Client: The target is a DUF2442 domain-containing protein from Aggregatilinea, possibly just one domain of it, and the design is a 70-residue minibinder.

Target sequence: MIGRIKKRDEPVAVDLSNGRVAITLRDGRIVSMPISFFTWLDKATPEQQANFEIYPDEIFWPDLEDGIDMYAFITGTWAKKRNVSEVG

Starting binder: SPYPIRLPRSELEELYKKYRGYNEEEIYPVLLRMVRNDPEVEGYSEEVIENQARAFTSRYLRFREKIDAQ

Backbone model:
Amino acid sequence: MIGRIKKRDEPVAVDLSNGRVAITLRDGRIVSMPISFFTWLDKATPEQQANFEIYPDEIFWPDLEDGIDMYAFITGTWAKKRNVSEVG
Amino acid sequence: SPYPIRLPRSELEELYKKYRGYNEEEIYPVLLRMVRNDPEVEGYSEEVIENQARAFTSRYLRFREKIDAQ
């Protein structure tokens, strides 16, 4: 099965205050990460940050041509690599 | 994206021109090969590469749907 988001895990709200990306899921859980983890978002203007679209599997910022994949956000499986995490 | 490769609009437009008729199961292998062959994925796990390709597939299909609706 190609990485589909379960209904209960679909995002319904995004909050960018307090230096975090906080995403509320359909079942009421809130998952958050420091905004600094998403450097492309962190360096954007507040106007750019506010212009997002919520999809079942992604939060997308059209002005930035980038987004946050919900599977990765919930599972924490992004950005893990043997060499880059050690070297930077 | 939390993933190593970006997918700018220009690349979405090229994918649309070449693969508009492909369904999800047909386009995923194309995007997976594209991700695997990108030098920016050097050192990333196969799990990350596959997840990147799944994210690209979803974003591409959404982009295509928007274009087709215009």
């Amino acid at each position: 099965m190609i990485g589909r988001i379960k209904k209960r895990d679909e995002p319904v709200a995004v909050d960018l205050s307090n230096g975090r990306v906080a995403i509320t899921l359909r079942d009421g859980r809130i998952v958050s990460m420091p905004i600094s983890f998403f450097t492309w978002l962190d360096k954007a203007t507040p106007e750019q940050q506010a212009n997002f679209e919520i999809y079942p599997d992604e939060i997308f910022w059209p002005d930035l041509e980038d987004g946050i994949d919900m599977y990765a956000f919930i599972t924490g499986t992004w950005a893990k690599k043997r060499n880059v995490s050690e070297v930077g | 994206s939390p993933y190593p490769i970006r997918l700018p609009r220009s690349e979405l437009e090229e994918l649309y021109k070449k693969y508009r008729g492909y369904n999800e199961e047909e386009i995923y292998p194309v995007l997976l090969r594209m991700v695997r062959n990108d030098p920016e994925v050097e050192g990333y796990s196969e799990e990350v590469i596959e997840n990147q390709a799944r994210a690209f597939t979803s974003r591409y299909l959404r982009f295509r749907e928007k274009i087709d609706a215009q």

What is the site like?

Consultant: It combines acidic strands, carrying target Glu53, Glu58, Asp66 and Asp69, with aromatics such as Tyr71 and a loop running from Thr77 to Arg82. All structures and outcomes here are computed, and none is measured.

Client: Edits are to the binder, each mutant built on and compared with the best design so far. What about Tyr3Arg with Arg6Tyr, in the N-terminal loop?

Consultant: This mutant comes out far behind the start in the prediction, with no reliable placement. Tyr3 lies against target Trp78 and hydrogen-bonds to Asp69, while Arg6 binds target Asp66 and the Leu64 backbone. The swap probably mismatches both, notably by taking a positive charge away from an acid.

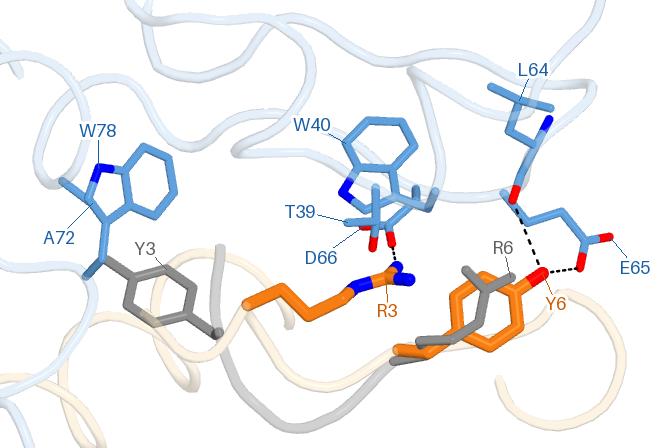
Tyr3Arg and Arg6Tyr near target Leu64, Asp66 and Trp78, with old side chains gray, new ones orange and target residues blue. These views use one predicted model apiece and draw its polar contacts as dashes; a bond that most other predictions lack is treated as absent in the text.

Client: And Glu24Met in helix 2 with Arg59Tyr in helix 3?

Consultant: The prediction puts it far behind, without a dependable pose. Glu24 only grazes target Ile2, but Arg59 forms a salt bridge with target Glu58 and rests on Phe60. Tyrosine cannot supply that charge, which may be the larger loss.

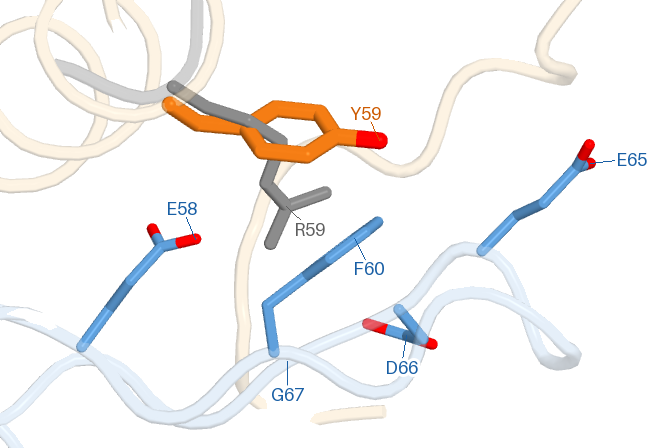
Arg59Tyr beside target Glu58, Phe60 and Asp66.

Client: How do the loop edits Ser1Ala and Tyr44Phe fare?

Consultant: They come out about level. Ala1 lacks Ser1's backbone hydrogen bonds to target Asp66 and Gly67. Phe44 keeps the contacts with target Ala79 and Lys81 and adds Lys80, suggesting the ring matters more than the hydroxyl. Neither edit is kept.

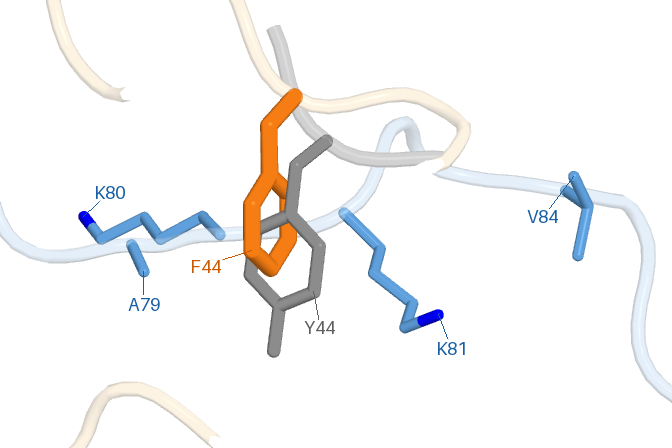
Tyr44Phe beside target Ala79, Lys80 and Lys81.

Client: What about Gly43Lys in a loop and Arg62Lys in helix 3?

Consultant: That pair falls far behind, and its modelled position is uncertain. Arg62 lies on target Tyr55 and bridges Asp57 and Glu58, which lysine's smaller charged tip may not manage. Gly43 skims target Lys81 and Arg82, so a lysine there could also be repelled.

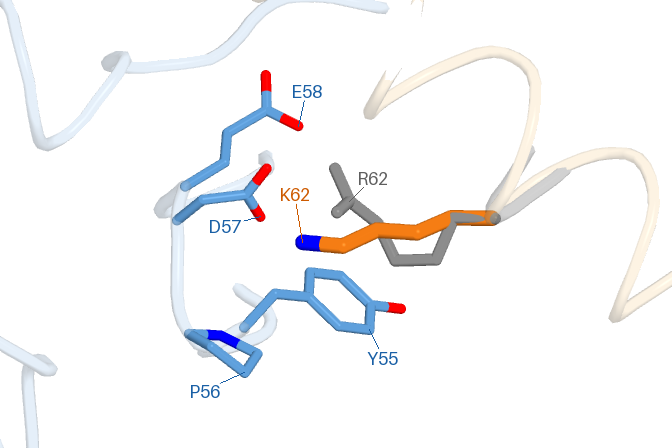
Arg62Lys, laid onto the earlier pose, near target Tyr55, Asp57 and Glu58.

Client: And Ser1Arg with Arg59Lys?

Consultant: It comes out behind in the prediction. Arg1 trades backbone hydrogen bonds for a salt bridge to target Asp66, but Lys59 hardly reaches target Glu58 and Phe60, and binder Arg6 loses its bond to the target's Leu64 backbone. Charge alone seems insufficient at position 59.

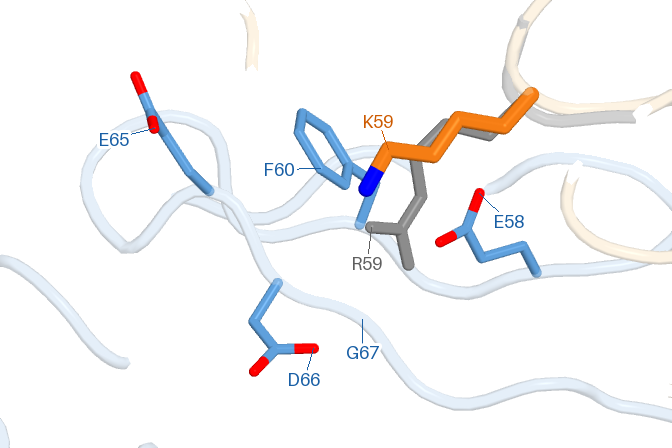
Arg59Lys near target Glu58 and Phe60.

Client: What do Val48Thr and Asn51Val do in helix 3?

Consultant: They come out ahead in the prediction, and this becomes the best design so far. Val48 only brushes target Thr77 and Ala79, whereas Thr48 sits against Ala79 and hydrogen-bonds to the Lys80 backbone. Binder Ser45 gains a backbone bond to that same lysine. Val51 keeps Asn51's contact with target Tyr71, offering the ring a nonpolar partner. Either edit could be responsible.

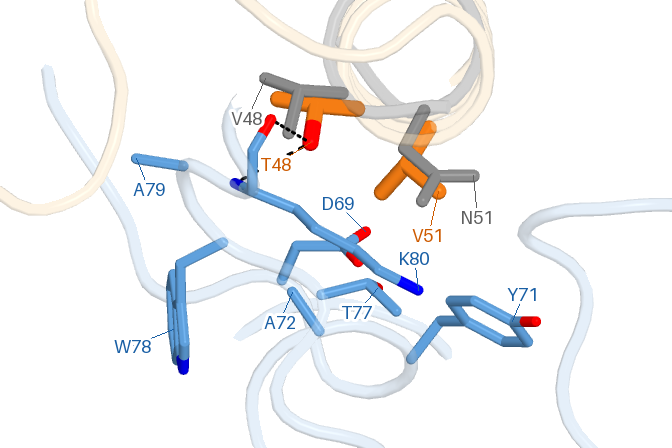
Val48Thr and Asn51Val among target Tyr71, Thr77, Ala79 and Lys80.

Client: From there, Arg6His with Val51His?

Consultant: The result lands far behind. Arg6 holds target Asp66 and the backbone of Leu64 and Glu65, while the shorter, mostly neutral His6 just grazes Asp66. His51 stays on target Tyr71 and adds a hydrogen bond to Asp69, but binder Ala55 loses its contact with that aspartate.

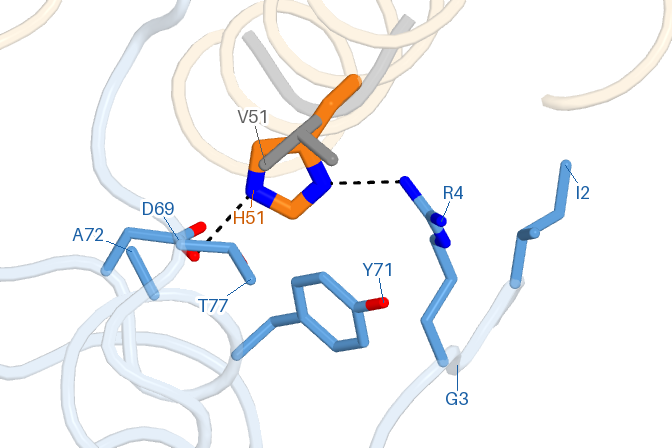
Val51His near target Asp69 and Tyr71.

Client: And Val51Ile with Lys66Val, both in helix 3?

Consultant: Far behind in the prediction, with no trustworthy pose. Valine cannot reproduce Lys66's salt bridge to target Glu53 or its hydrogen bond to Tyr55. Isoleucine might also crowd target Tyr71, where Val51 sits, but the two effects cannot be separated.

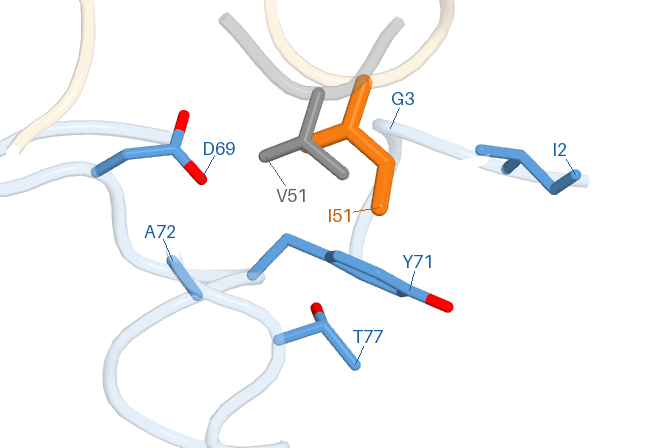
Val51Ile near target Ile2, Tyr71 and Thr77.

Client: How about Pro2Lys in the N-terminal loop with Arg59Phe?

Consultant: This mutant trails by a wide margin and has no settled placement. Pro2 nestles against target Phe37, Phe38 and Trp78, probably a poor setting for a charge. Arg59 now bridges both target Glu58 and Asp66, and phenylalanine can pair with neither.

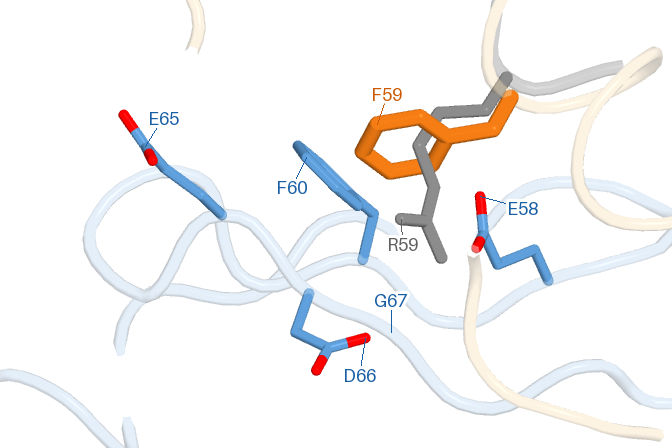
Arg59Phe, laid onto the earlier pose, near target Glu58, Phe60 and Asp66.

Client: And Glu50Val with Arg59Ser, in helix 3?

Consultant: The prediction leaves it far behind, unsure where the binder sits. Glu50 touches target Ile2, which valine might tolerate. Serine, though, lacks the charge and reach to serve target Glu58, Asp66 and Phe60, so large and small replacements for Arg59 alike accompany losses.

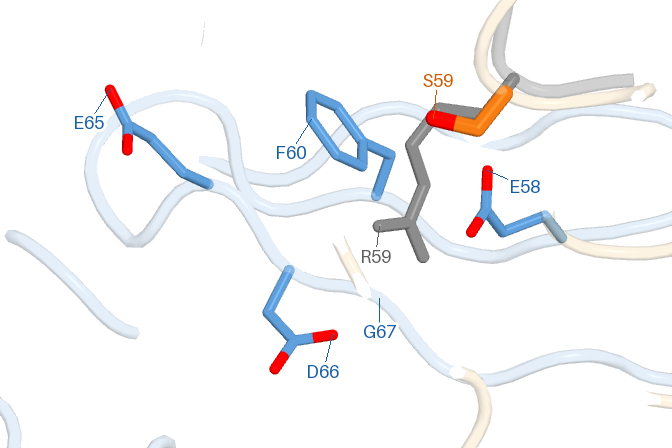
Arg59Ser, laid onto the earlier pose, near target Glu58, Phe60 and Asp66.

Client: What happens with Glu24Ser and Tyr44Trp?

Consultant: It comes out far behind. Ser24 gives up the salt bridge Glu24 now makes with target Arg4. Trp44 keeps target Ala79 but loses Lys81, and binder Ser45 loses its backbone bond to target Lys80. The larger ring may fit this loop poorly.

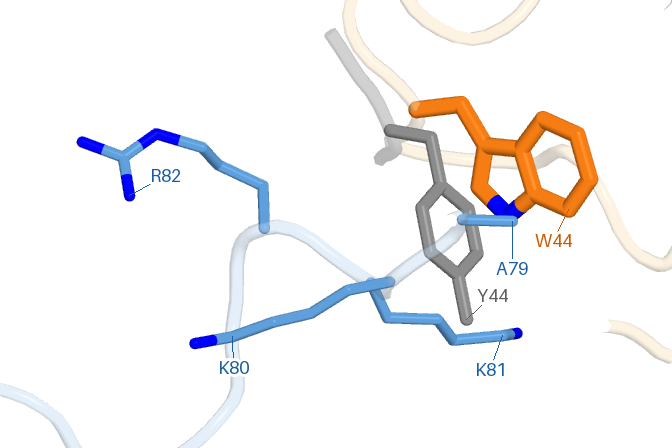
Tyr44Trp beside target Ala79, Lys80 and Lys81.

Client: And Arg6Leu with Glu47Pro, in helix 3?

Consultant: These finish far behind, with no credible modelled pose. Leucine cannot make Arg6's polar bonds to target Leu64, Glu65 and Asp66. Glu47 rests on target Ile2 and Thr77, and proline could disturb those contacts or the helix itself.

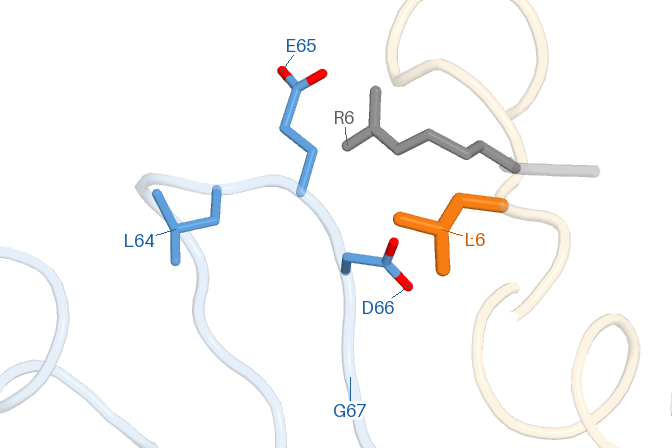
Arg6Leu, laid onto the earlier pose, near target Leu64, Glu65 and Asp66.

Client: What about Pro2Met with Arg54Leu, in helix 3?

Consultant: The prediction has them roughly level, so neither is carried forward. Met2 keeps target Phe38 and Trp78 and exchanges Phe37 for Ile68, Ala72 and Phe73. Leu54 removes a positive charge near target Arg4 but scarcely meets the target, where Arg54 lay against its Met1 and Gly3. Binder Tyr44 and Thr48 lose target Ala79, so gains and losses may cancel.

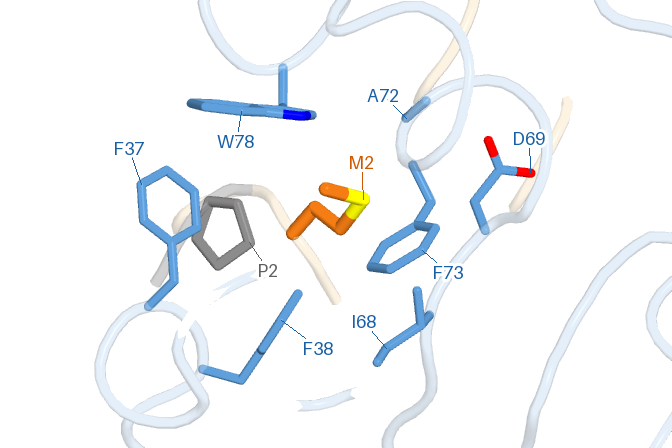
Pro2Met among target Phe38, Ile68, Ala72, Phe73 and Trp78.

Client: And Pro2Ser with Arg54Ala?

Consultant: This pair comes out ahead and is now the best design so far. Ser2 retains target Phe38 and Trp78, though not Phe37. Ala54 keeps target Met1 while shedding the charge near Arg4. Relieved repulsion may help, but leucine removed that charge too without a net gain, so small size or the serine may also matter.

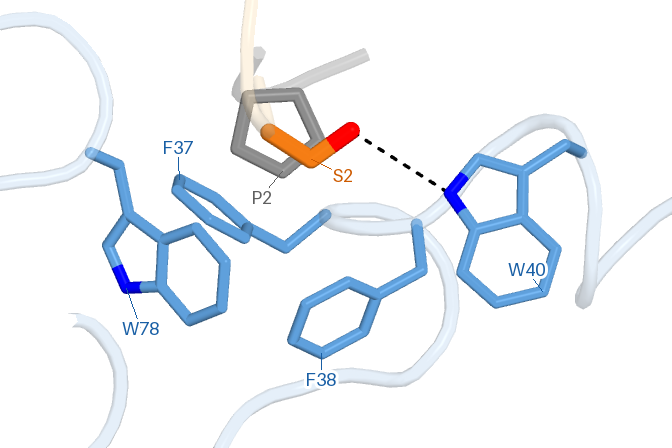
Pro2Ser beside target Phe37, Phe38 and Trp78.

Client: On that design, Arg6Lys with Thr48Val?

Consultant: It slips plainly behind in the prediction. Lys6 preserves the salt bridge to target Asp66 but not the backbone bonds to Leu64 and Glu65. Val48, lacking a hydroxyl, drops Thr48's bonds to the backbone of target Thr77 and Lys80. Both edits look conservative, yet each removes hydrogen bonds.

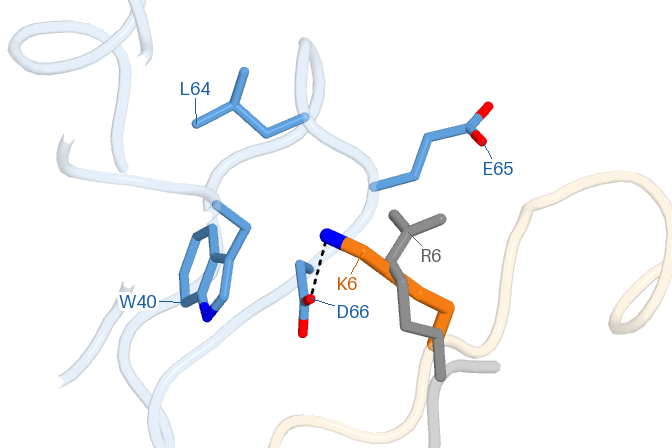
Arg6Lys near target Leu64, Glu65 and Asp66.

Client: What about the loop edits Arg20Gly and Glu40Ala?

Consultant: They come out far behind. Neither position touches the target consistently, before or after, so direct contacts don't explain it. The pose shifts, with binder Tyr3 leaving target Trp78, perhaps because the binder's own fold is altered.

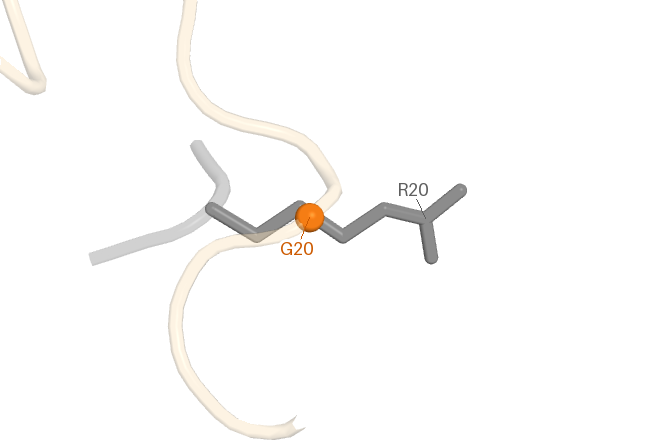
Arg20Gly, with no target residue close enough to draw.

Client: And Tyr28Ile in helix 2 with Gly43Tyr?

Consultant: The prediction places this mutant far behind. Ile28 meets target Ile2 where Tyr28 met Met1, and Tyr43 keeps glycine's backbone bond to target Arg82. The binder shifts, however, and its Tyr44 leaves target Ala79. Losing the ring at 28 or glycine's flexibility at 43 could be the cause.

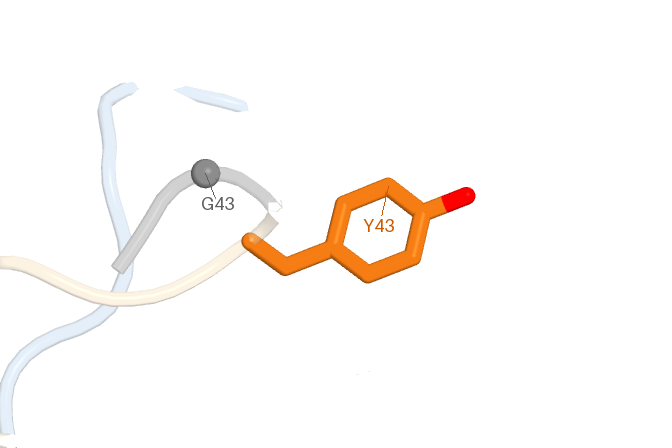
Gly43Tyr, with the old binder laid onto the new pose and no target residue close enough to draw.

Client: How does Pro8Thr, in the N-terminal loop, do with Thr48Val?

Consultant: It ends up far behind. Thr8, like Pro8, merely brushes target Glu65. Val48 leans on target Trp78 but again forfeits the backbone bonds to Thr77 and Lys80. That repeated loss argues for the hydroxyl, though removing proline may also loosen the binder's loop.

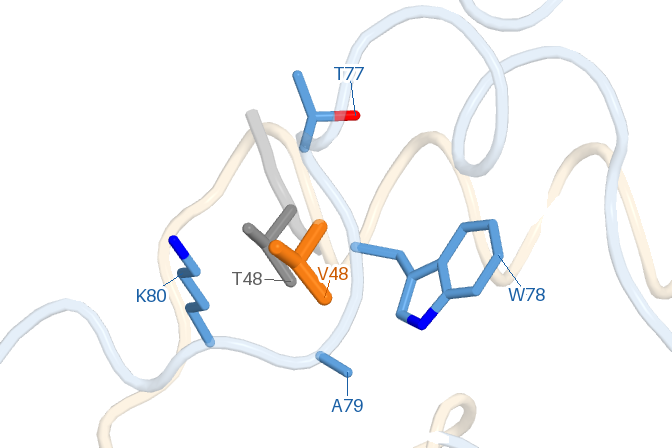
Thr48Val beside target Thr77, Trp78 and Lys80.

Client: Which design is best overall?

Consultant: The one carrying Pro2Ser, Val48Thr, Asn51Val and Arg54Ala. It comes out far ahead of the start in the prediction, with a confidently modelled interface.

Final binder: SSYPIRLPRSELEELYKKYRGYNEEEIYPVLLRMVRNDPEVEGYSEETIEVQAAAFTSRYLRFREKIDAQ

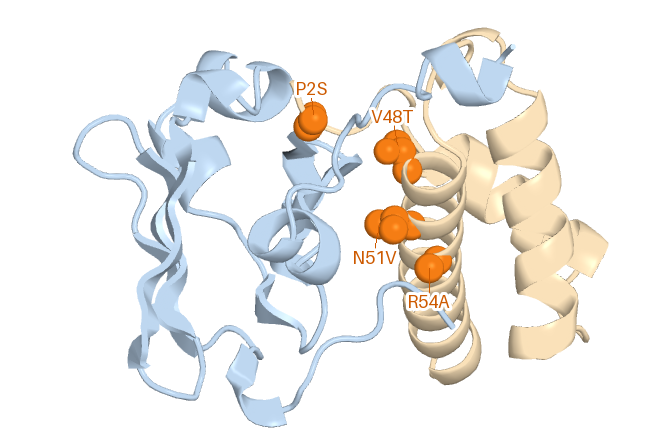
The whole final complex, with the target pale blue, the binder pale orange and side chains that differ from the start as orange spheres.

Client: So what does this target want from a binder?

Consultant: The predictions favor long, positive side chains facing its acids: binder Arg6 at target Asp66 and the neighboring backbone, Arg59 at Glu58 and Asp66, Arg62 at Asp57 and Glu58, and Lys66 at Glu53. They also favor hydrogen bonds to the target's Thr77 to Arg82 loop, from binder Thr48 and the backbone of Gly43 and Ser45, with a tyrosine-sized ring at 44.

Elsewhere, the favored binder has Tyr3 on target Trp78, compact Val51 on Tyr71, Glu24 opposite Arg4, and small, neutral residues at 2 and 54. Because the edits come in pairs, each preference is an inference. The predictions argue against replacing those interface arginines, even with lysine, removing the hydroxyl at 48, adding bulk at 43, 44 or 51, and assuming that residues away from the interface are free to change.